The target is an ArsR family transcriptional regulator.

Target sequence: MVVDEGVEEAEARTDRLFQALADTTRRDILRRCVREDLSVSRLAEAYPMSFAAVQKHVAVLQRAGLVVKERRGREQLVRADPDALGRARRALDGLEAAWRGRVERMSGLLAEAPETESEAQQSTEGRSR

Starting minibinder sequence: MDAILKDLQEKSPNPEAVRKAYNAVKEGKHSDEAIKFLYKIAGEYNPGAVAMLISLILLVILS

Folding the sequences together gives this model.
Amino acid sequence: MVVDEGVEEAEARTDRLFQALADTTRRDILRRCVREDLSVSRLAEAYPMSFAAVQKHVAVLQRAGLVVKERRGREQLVRADPDALGRARRALDGLEAAWRGRVERMSGLLAEAPETESEAQQSTEGRSR
Amino acid sequence: MDAILKDLQEKSPNPEAVRKAYNAVKEGKHSDEAIKFLYKIAGEYNPGAVAMLISLILLVILS
């Protein structure tokens, strides 16, 4: 039961992340919000679409956990927290690593631990990120 | 050539389409169809590849 709920929740969360990121406008909105806090009004000025359409895009990003809205005075600021996005990326990397470990145990029989996944992961973590 | 690209190419009957889609995503250009195409391939064969595709997209956004 718990495993079923965990798997279905992970799939639903992955689907929401994918849906949020599979739109060029939403990727651009997210990139802007990572660099600075922007009101929905300021965001709407950057795109050839209605204010309501921009609000819908922001809602999709918010539902996926990629942005939050914060009230500041009379404005609603849209914020993308780089640390939270980094944590989400690391969680996704962990999911991939767990999947890879399962496959290797079934196929490789361990005696063939080639380049040591841990060292490769540490090097990758330290290099391009 | 990234390991993700090689993995997706091995799973697809059309490695050239995969390469074009992957490059479009990596370059961060307007490529909604490319992302959807890669997701379908990754989701059918390797849940870890789905996670890595999403991680790649986030990395491009954060850079």
């Amino acid at each position: 039961m718990v495993v079923d709920e965990g798997v279905e929740e992970a799939e639903a969360r992955t689907d929401r992340l994918f849906q949020a990121l599979a739109d060029t406008t939403r990727r651009d909105i997210l990139r802007r919000c990572v660099r600075e806090d922007l009101s929905v009004s300021r965001l709407a000025e950057a795109y050839p679409m209605s204010f309501a359409a921009v609000q819908k895009h922001v809602a999709v990003l918010q539902r996926a956990g990629l942005v939050v809205k914060e009230r500041r005075g009379r404005e609603q600021l849209v914020r993308a927290d780089p640390d939270a996005l980094g944590r989400a990326r690391r969680a996704l990397d962990g999911l991939e690593a767990a999947w890879r470990g399962r496959v290797e145990r079934m196929s490789g029989l361990l005696a063939e631990a080639p380049e040591t996944e841990s060292e490769a992961q540490q090097s990758t973590e330290g290099r391009s990120r | 050539m990234d390991a993700i690209l090689k993995d997706l190419q091995e799973k697809s009957p059309n490695p050239e389409a995969v390469r074009k889609a992957y490059n479009a995503v990596k370059e961060g250009k307007h490529s909604d169809e490319a992302i959807k195409f890669l997701y379908k391939i990754a989701g059918e064969y390797n849940p870890g590849a789905v996670a890595m595709l999403i991680s790649l997209i986030l990395l491009v956004i954060l850079s």

All structures and outcomes here are computed, with effects judged by scoring modelled interfaces rather than by experiment.

Q: What does S55A, in the binder's fourth helix, do?

A: It ranks worse than the start, which remains the current lead. Binder S55 forms a hydrogen bond with target D93. Alanine lacks the necessary hydroxyl, which may explain the loss, although the variant cannot be placed reliably on the target.

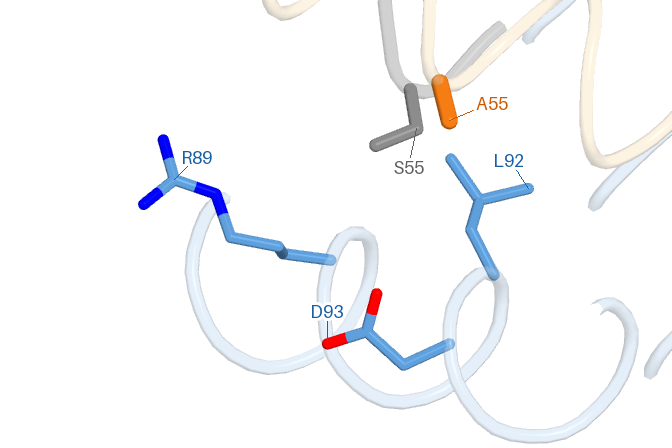
S55A near target R89, L92 and D93, with the old side chain in gray, the new one in orange and target residues in blue. Here and below, any dashes link polar atoms that lie close in one sampled model; only those that persist from model to model count as bonds in the text.

Q: How does D32E/A51I/S55A, spanning helices 3 and 4, compare?

A: It is far inferior by the score. In the current lead, D32 hydrogen-bonds to target T24 and forms a salt bridge with target R27, while A51 rests against target L92. The variant's binding mode is uncertain. S55A is unfavorable alone, but the shares of the other two mutations cannot be separated.

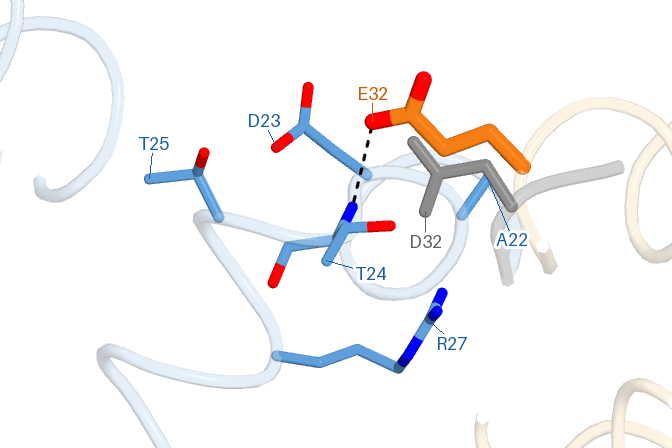
D32E beside target A22, D23, T24 and R27.

Q: What happens when N46D/G48D adds two negative charges around the start of helix 4?

A: The pair is predicted to impair binding. The binder's loop residue N46 lies against target W99 and hydrogen-bonds to it, and G48 grazes target E96 and W99. No dependable complex emerges for the variant, but an aspartate at 48 could crowd this spot or repel target E96.

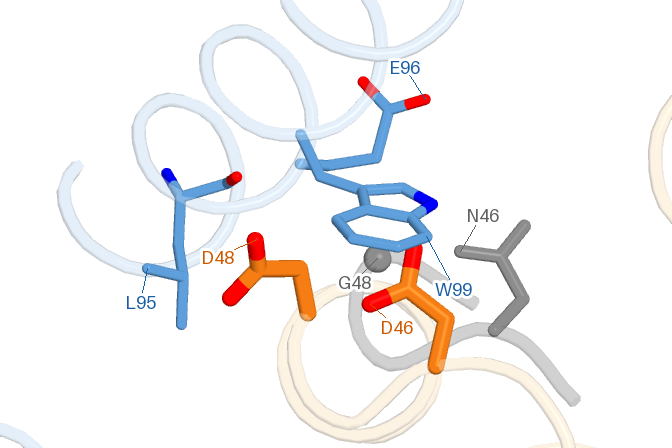
N46D/G48D laid onto the earlier pose, with target L95, E96 and W99.

Q: How does K36E/L58V, a charge reversal in helix 3 and a shorter side chain in helix 4, fare?

A: It ranks worse. Binder K36 touches target A22, and L58 reaches target L21 and R89. Valine may be too short to fill that space, but the new contacts are uncertain and either mutation could be responsible.

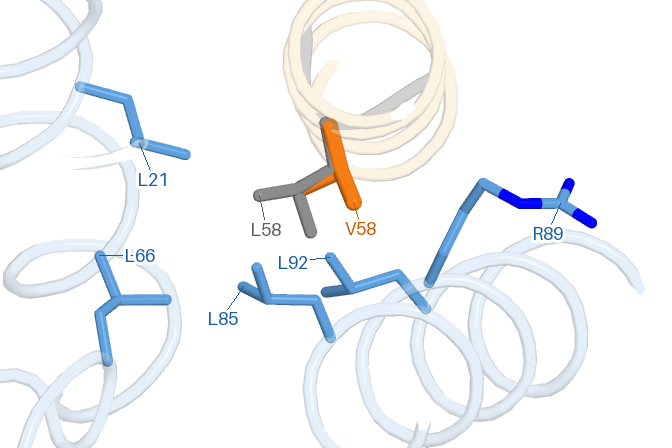
L58V among target L21, L66, L85 and R89.

Q: What comes of H30G, which removes a side chain from the loop before helix 3?

A: It is predicted to improve binding and becomes the current lead. Binder H30 leans on target T24, whereas G30 makes a backbone hydrogen bond to target R27. Glycine's flexibility plausibly lets the loop turn its backbone toward the arginine.

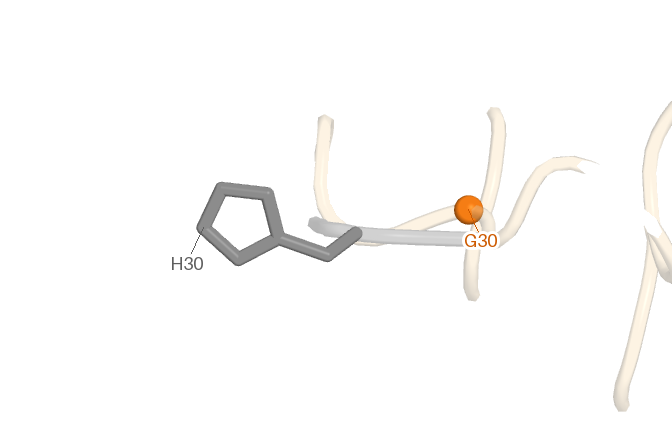
H30G, with the old binder laid onto the new pose.

Q: With G30 in place, what does M52L in helix 4 do?

A: The mutation is computed to be unfavorable and is dropped. Both methionine and leucine sit against target E96, so the contacts do not explain the difference.

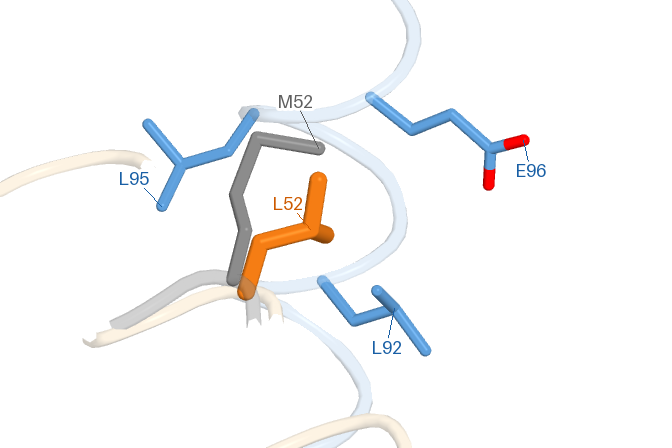
M52L near target L92, L95 and E96, with the old binder laid onto the new pose.

Q: How does K36Q/A51Y/L58Y, which puts two aromatic rings on helix 4, rank?

A: Far worse, and without a trustworthy placement on the target. In the current lead, K36 meets target A22, A51 fits against target L92 and L95, and L58 contacts target L21. Tyrosines may be too bulky and polar for these leucine surfaces, though no mutation is isolated here.

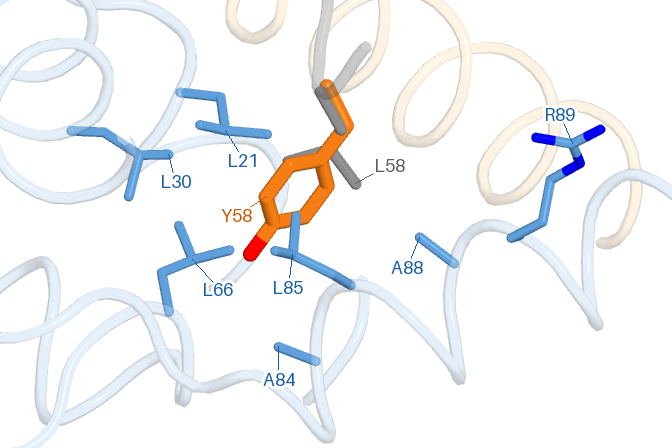
L58Y among target L21, L30, L66, L85 and R89.

Q: What about A51I/L58F/L59K, all in helix 4?

A: This variant is computed to be strongly unfavorable. Binder position 51 shifts from target L92 and L95 to L95 and E96. Position 58 leaves target L21 for L66, L85, A88 and R89, and position 59 loses its faint contact with target R89. The larger side chains at 51 and 58 may displace the helix, so touching more residues need not mean fitting better.

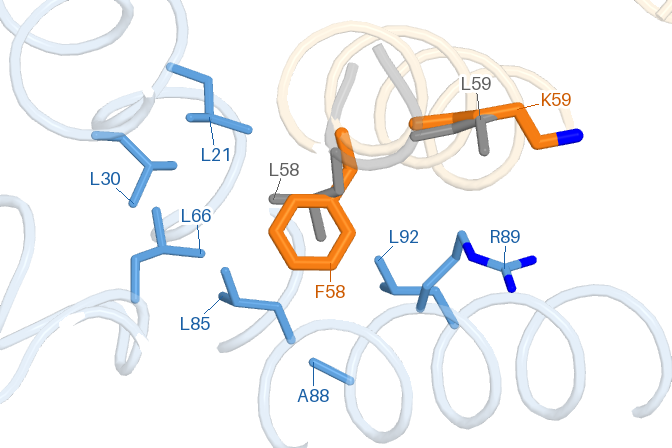
L58F/L59K with target L21, L66, L85, A88 and R89.

Q: What is the effect of N46D/V50A, in helix 4 and the loop leading into it?

A: It is superior by the score, and both mutations join the current lead. Binder position 46 trades its contact with target W99 for a salt bridge to target R102. Binder A3 and D7 now engage W99, the latter with a hydrogen bond, while I54 loses target T14. Position 50 only skims T14 before and after, so the new charge pair is the likelier cause, though it is not tested alone. This also casts suspicion on G48D in the earlier pairing.

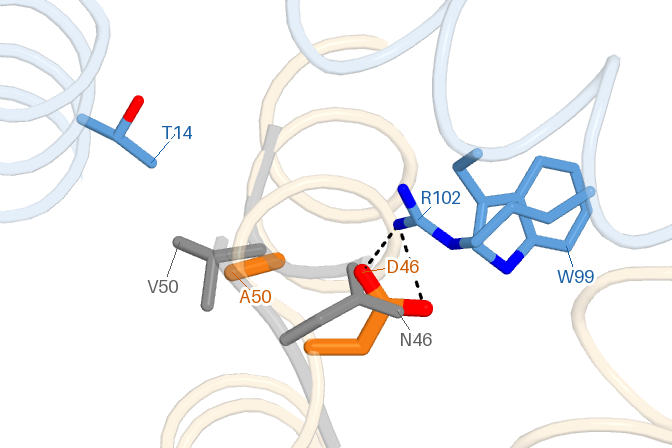
N46D/V50A with target T14, W99 and R102, the old binder laid onto the new pose.

Q: How does I4L/D32E/A50P, spread over helices 1, 3 and 4, perform?

A: It ranks better and becomes the current lead. Binder position 4 stays on target W99, and position 50 still just brushes target T14. E32 remains against target A22 and near the like-charged D23, but gives up the hydrogen bonds to target T24 and the salt bridge to R27. Binder A3 and K36 also lose target W99 and A22, respectively. These contact changes leave the gain unexplained.

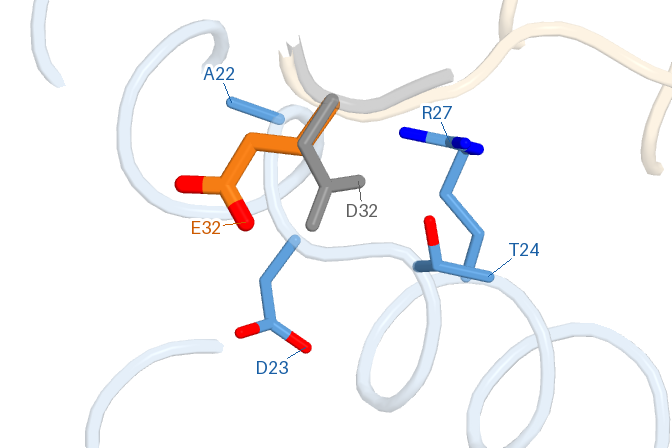
D32E with target A22, D23, T24 and R27.

Q: What does M52L do in this new background?

A: It is predicted to impair binding greatly. Leucine keeps methionine's contacts with target E96 and W99 and adds L95. Elsewhere, binder L4 loses target W99, P47 loses target E11, and I54 exchanges target L92 for T14. Since leucine is inferior in both backgrounds, the flexible, unbranched methionine may seat the helix better.

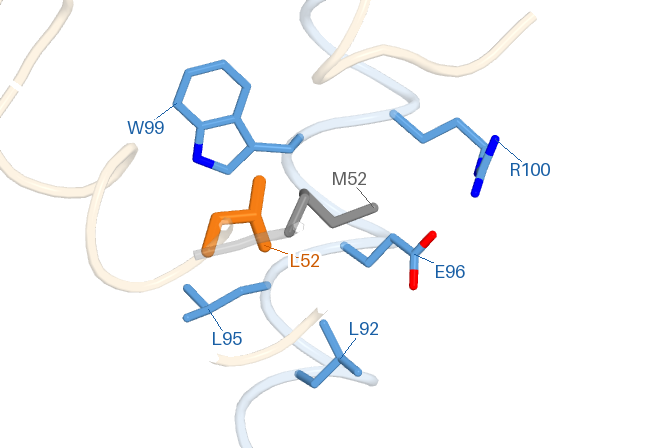
M52L beside target L95, E96, W99 and R100.

Q: Where does I35W/Y39P/A51L, in helices 3 and 4, stand?

A: It ranks far worse and yields no reliable complex. Binder I35 nestles against target F18, A22 and R27, Y39 also covers F18, and A51 faces target L92 and L95. Proline removes an aromatic contact and may distort helix 3, while the other mutations add bulk. Any of these could contribute.

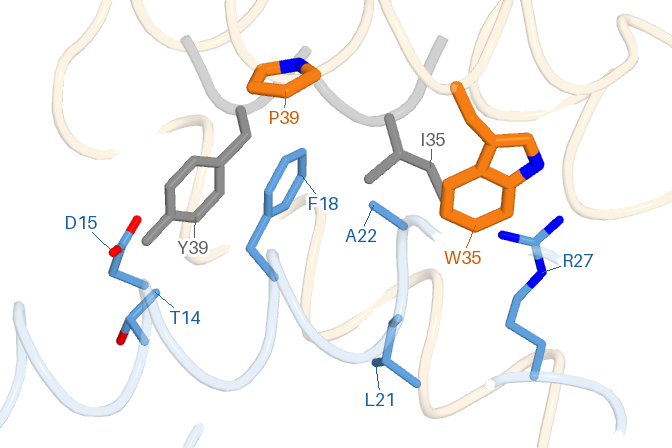
I35W/Y39P near target F18, L21, A22 and R27.

Q: And I35L alone, which rearranges the branching of that helix 3 side chain?

A: It ranks about the same, so the current lead keeps I35. Leucine holds on to target F18 and R27 but not A22. Binder A3 and D46 pick up target W99, while P47 loses target E11. A similarly sized aliphatic residue appears to be tolerated.

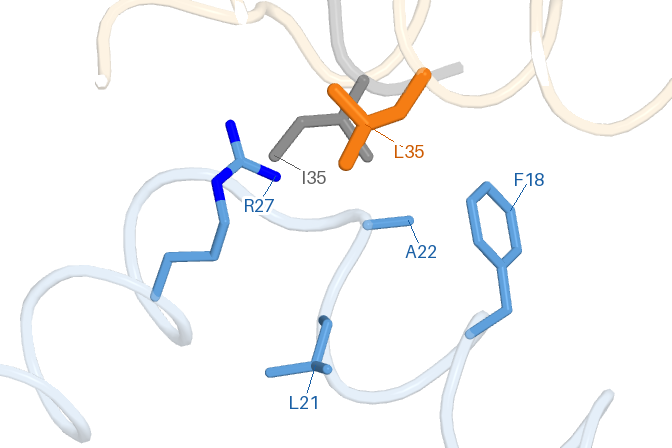
I35L with target F18, L21, A22 and R27.

Q: What follows from I35Y/P47K/L58D, in helices 3 and 4?

A: The combination is far inferior by the score, and its position on the target is unresolved. Besides altering I35, it replaces P47, which touches target E11 and L95, and L58, which touches target L21. Burying an aspartate against leucine would be costly, though the other mutations may matter too.

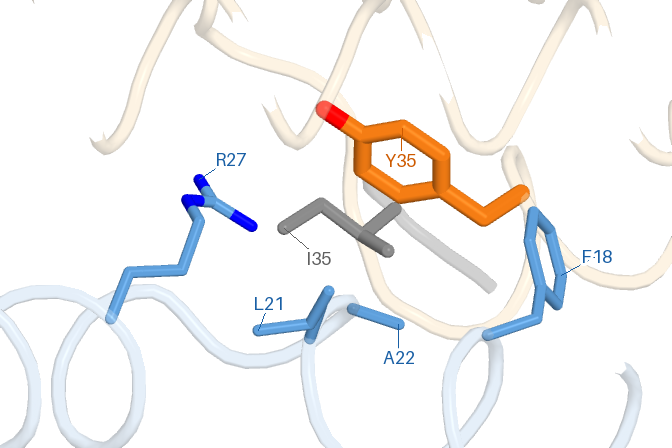
I35Y beside target F18, L21, A22 and R27.

Q: How does D7Y in helix 1 affect the design?

A: Predicted binding is essentially unchanged, and D7 stays. Tyrosine still lies against target W99 but lacks aspartate's hydrogen bond to it, and binder D46 gains a contact with the same tryptophan. Extra packing may offset the lost bond.

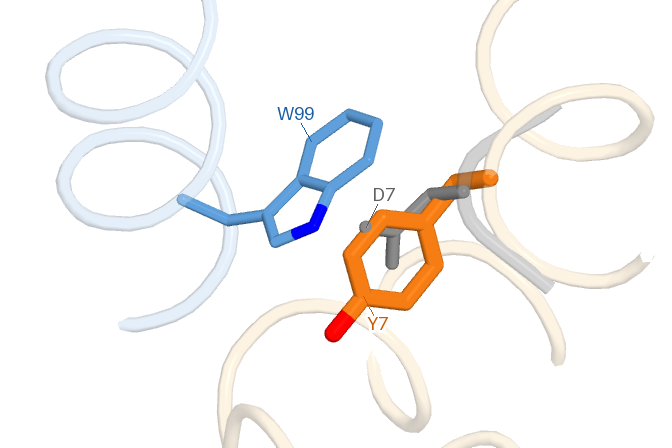
D7Y next to target W99.

Q: What does K36Y/L58I, in helices 3 and 4, bring?

A: It is computed to be highly unfavorable. In the current lead, K36 contacts target F18 and L58 contacts target L21, but the variant has no well-defined binding mode. Isoleucine branches closer to the backbone than leucine and may fit poorly, or the tyrosine may crowd target F18.

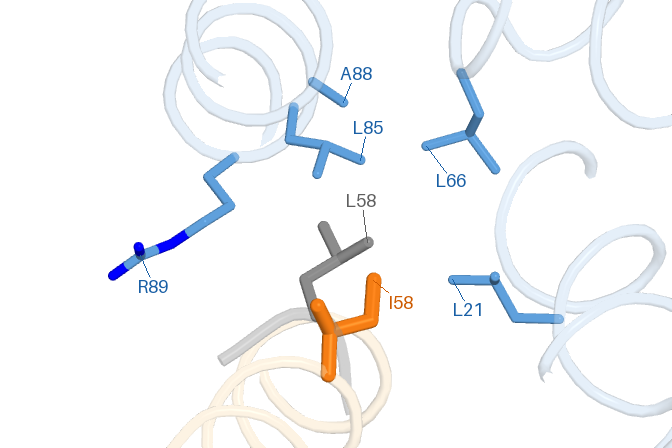
L58I laid onto the earlier pose, among target L21, L66, L85 and R89.

Q: How does D46Q/L58W, in helix 4 and its preceding loop, compare?

A: It ranks far worse. Neutral glutamine cannot reproduce the salt bridge from binder D46 to target R102, and tryptophan is much larger than the leucine that meets target L21. Both are plausible costs, but the modelled complex is too uncertain to tell them apart.

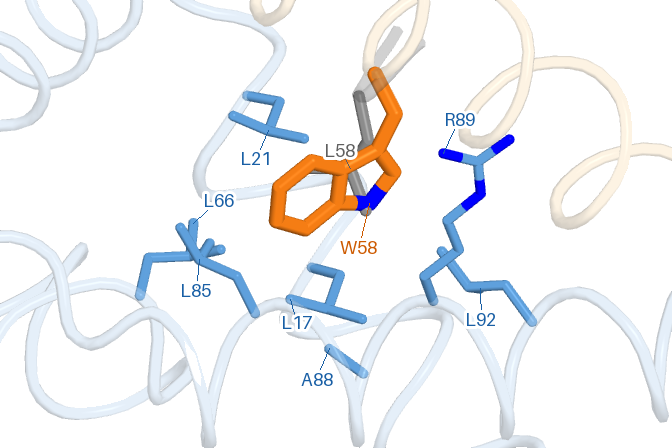
L58W surrounded by target L17, L21, L66, L85 and L92.

Q: What is the result of E32Q/I54H/I57F, in helices 3 and 4?

A: It is predicted to impair binding severely, with no convincing arrangement of the two chains. Binder E32 sits by target A22 and D23, I54 contacts target L17, F18 and L92, and I57 contacts target L21. Any relief from removing the charge near D23 may be outweighed by a polar histidine and a bulky phenylalanine on the hydrophobic face.

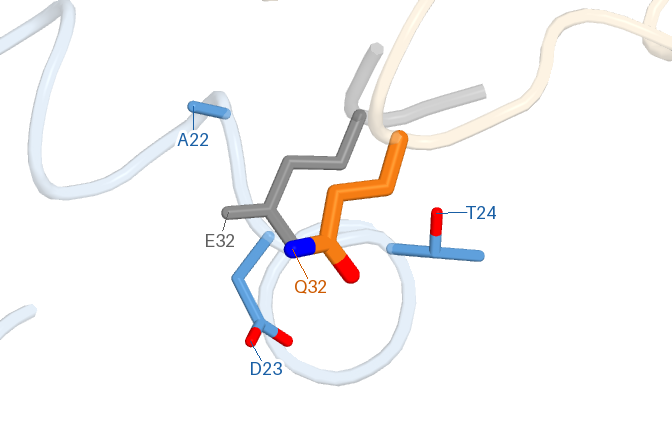
E32Q laid onto the earlier pose, with target A22, D23 and T24.

Q: How does K36S/G48K, shortening a side chain in helix 3 and adding one in helix 4, fare?

A: It is far inferior to the current lead. Binder K36 rests on target F18, which serine hardly reaches. G48 lightly touches target L95, W99 and R102, whereas lysine finds no lasting partner, and binder L4 and D7 both lose W99. Together with the G48D variant, this suggests little room at position 48, although neither mutation there is tested alone.

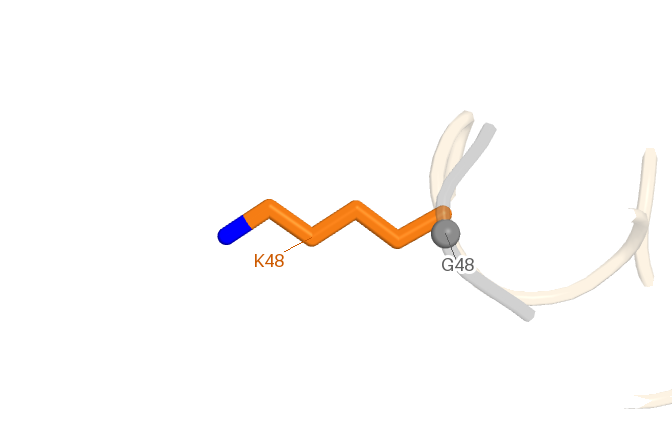
G48K, with the old binder laid onto the new pose.

The best design overall carries I4L/H30G/D32E/N46D/V50P. It ranks far better than the start, and its interface is predicted with confidence.

Final sequence: MDALLKDLQEKSPNPEAVRKAYNAVKEGKGSEEAIKFLYKIAGEYDPGAPAMLISLILLVILS

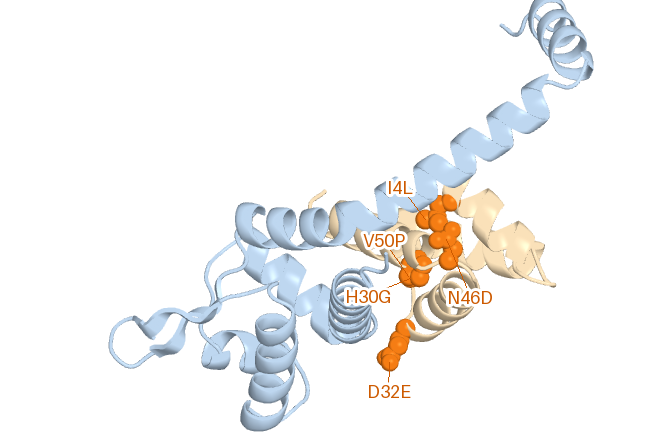
The whole final complex, with the target in pale blue, the binder in pale orange and side chains that differ from the start as orange spheres.

The predictions favor a binder that lays a largely aliphatic helix across this target's leucine-rich surface. Binder A51 and I54 cover target L17, F18, L92 and L95, binder I57 and L58 meet target L21, and binder I61 and L62 extend the patch to target L30, V34 and L85. Position 52 prefers methionine to leucine, and position 55 prefers serine to alanine, its hydrogen bond going to target D93 at the start and E96 in the final model. On helix 3, isoleucine or leucine at 35 joins K36 and Y39 around target F18.

At the edges, the models favor glycine at binder position 30, whose backbone bonds to target R27, and an aspartate at 46 paired with target R102. Binder L4 and either aspartate or tyrosine at 7 cover target W99.

The changes to avoid appear to be enlarging binder A51, replacing L58, putting a charged side chain at 48, and bringing polar groups or large rings into the aliphatic patch. These cautions come from variants with several mutations, so they are less certain than the preferences for G30, M52 and S55, each of which rests on a single-mutation comparison.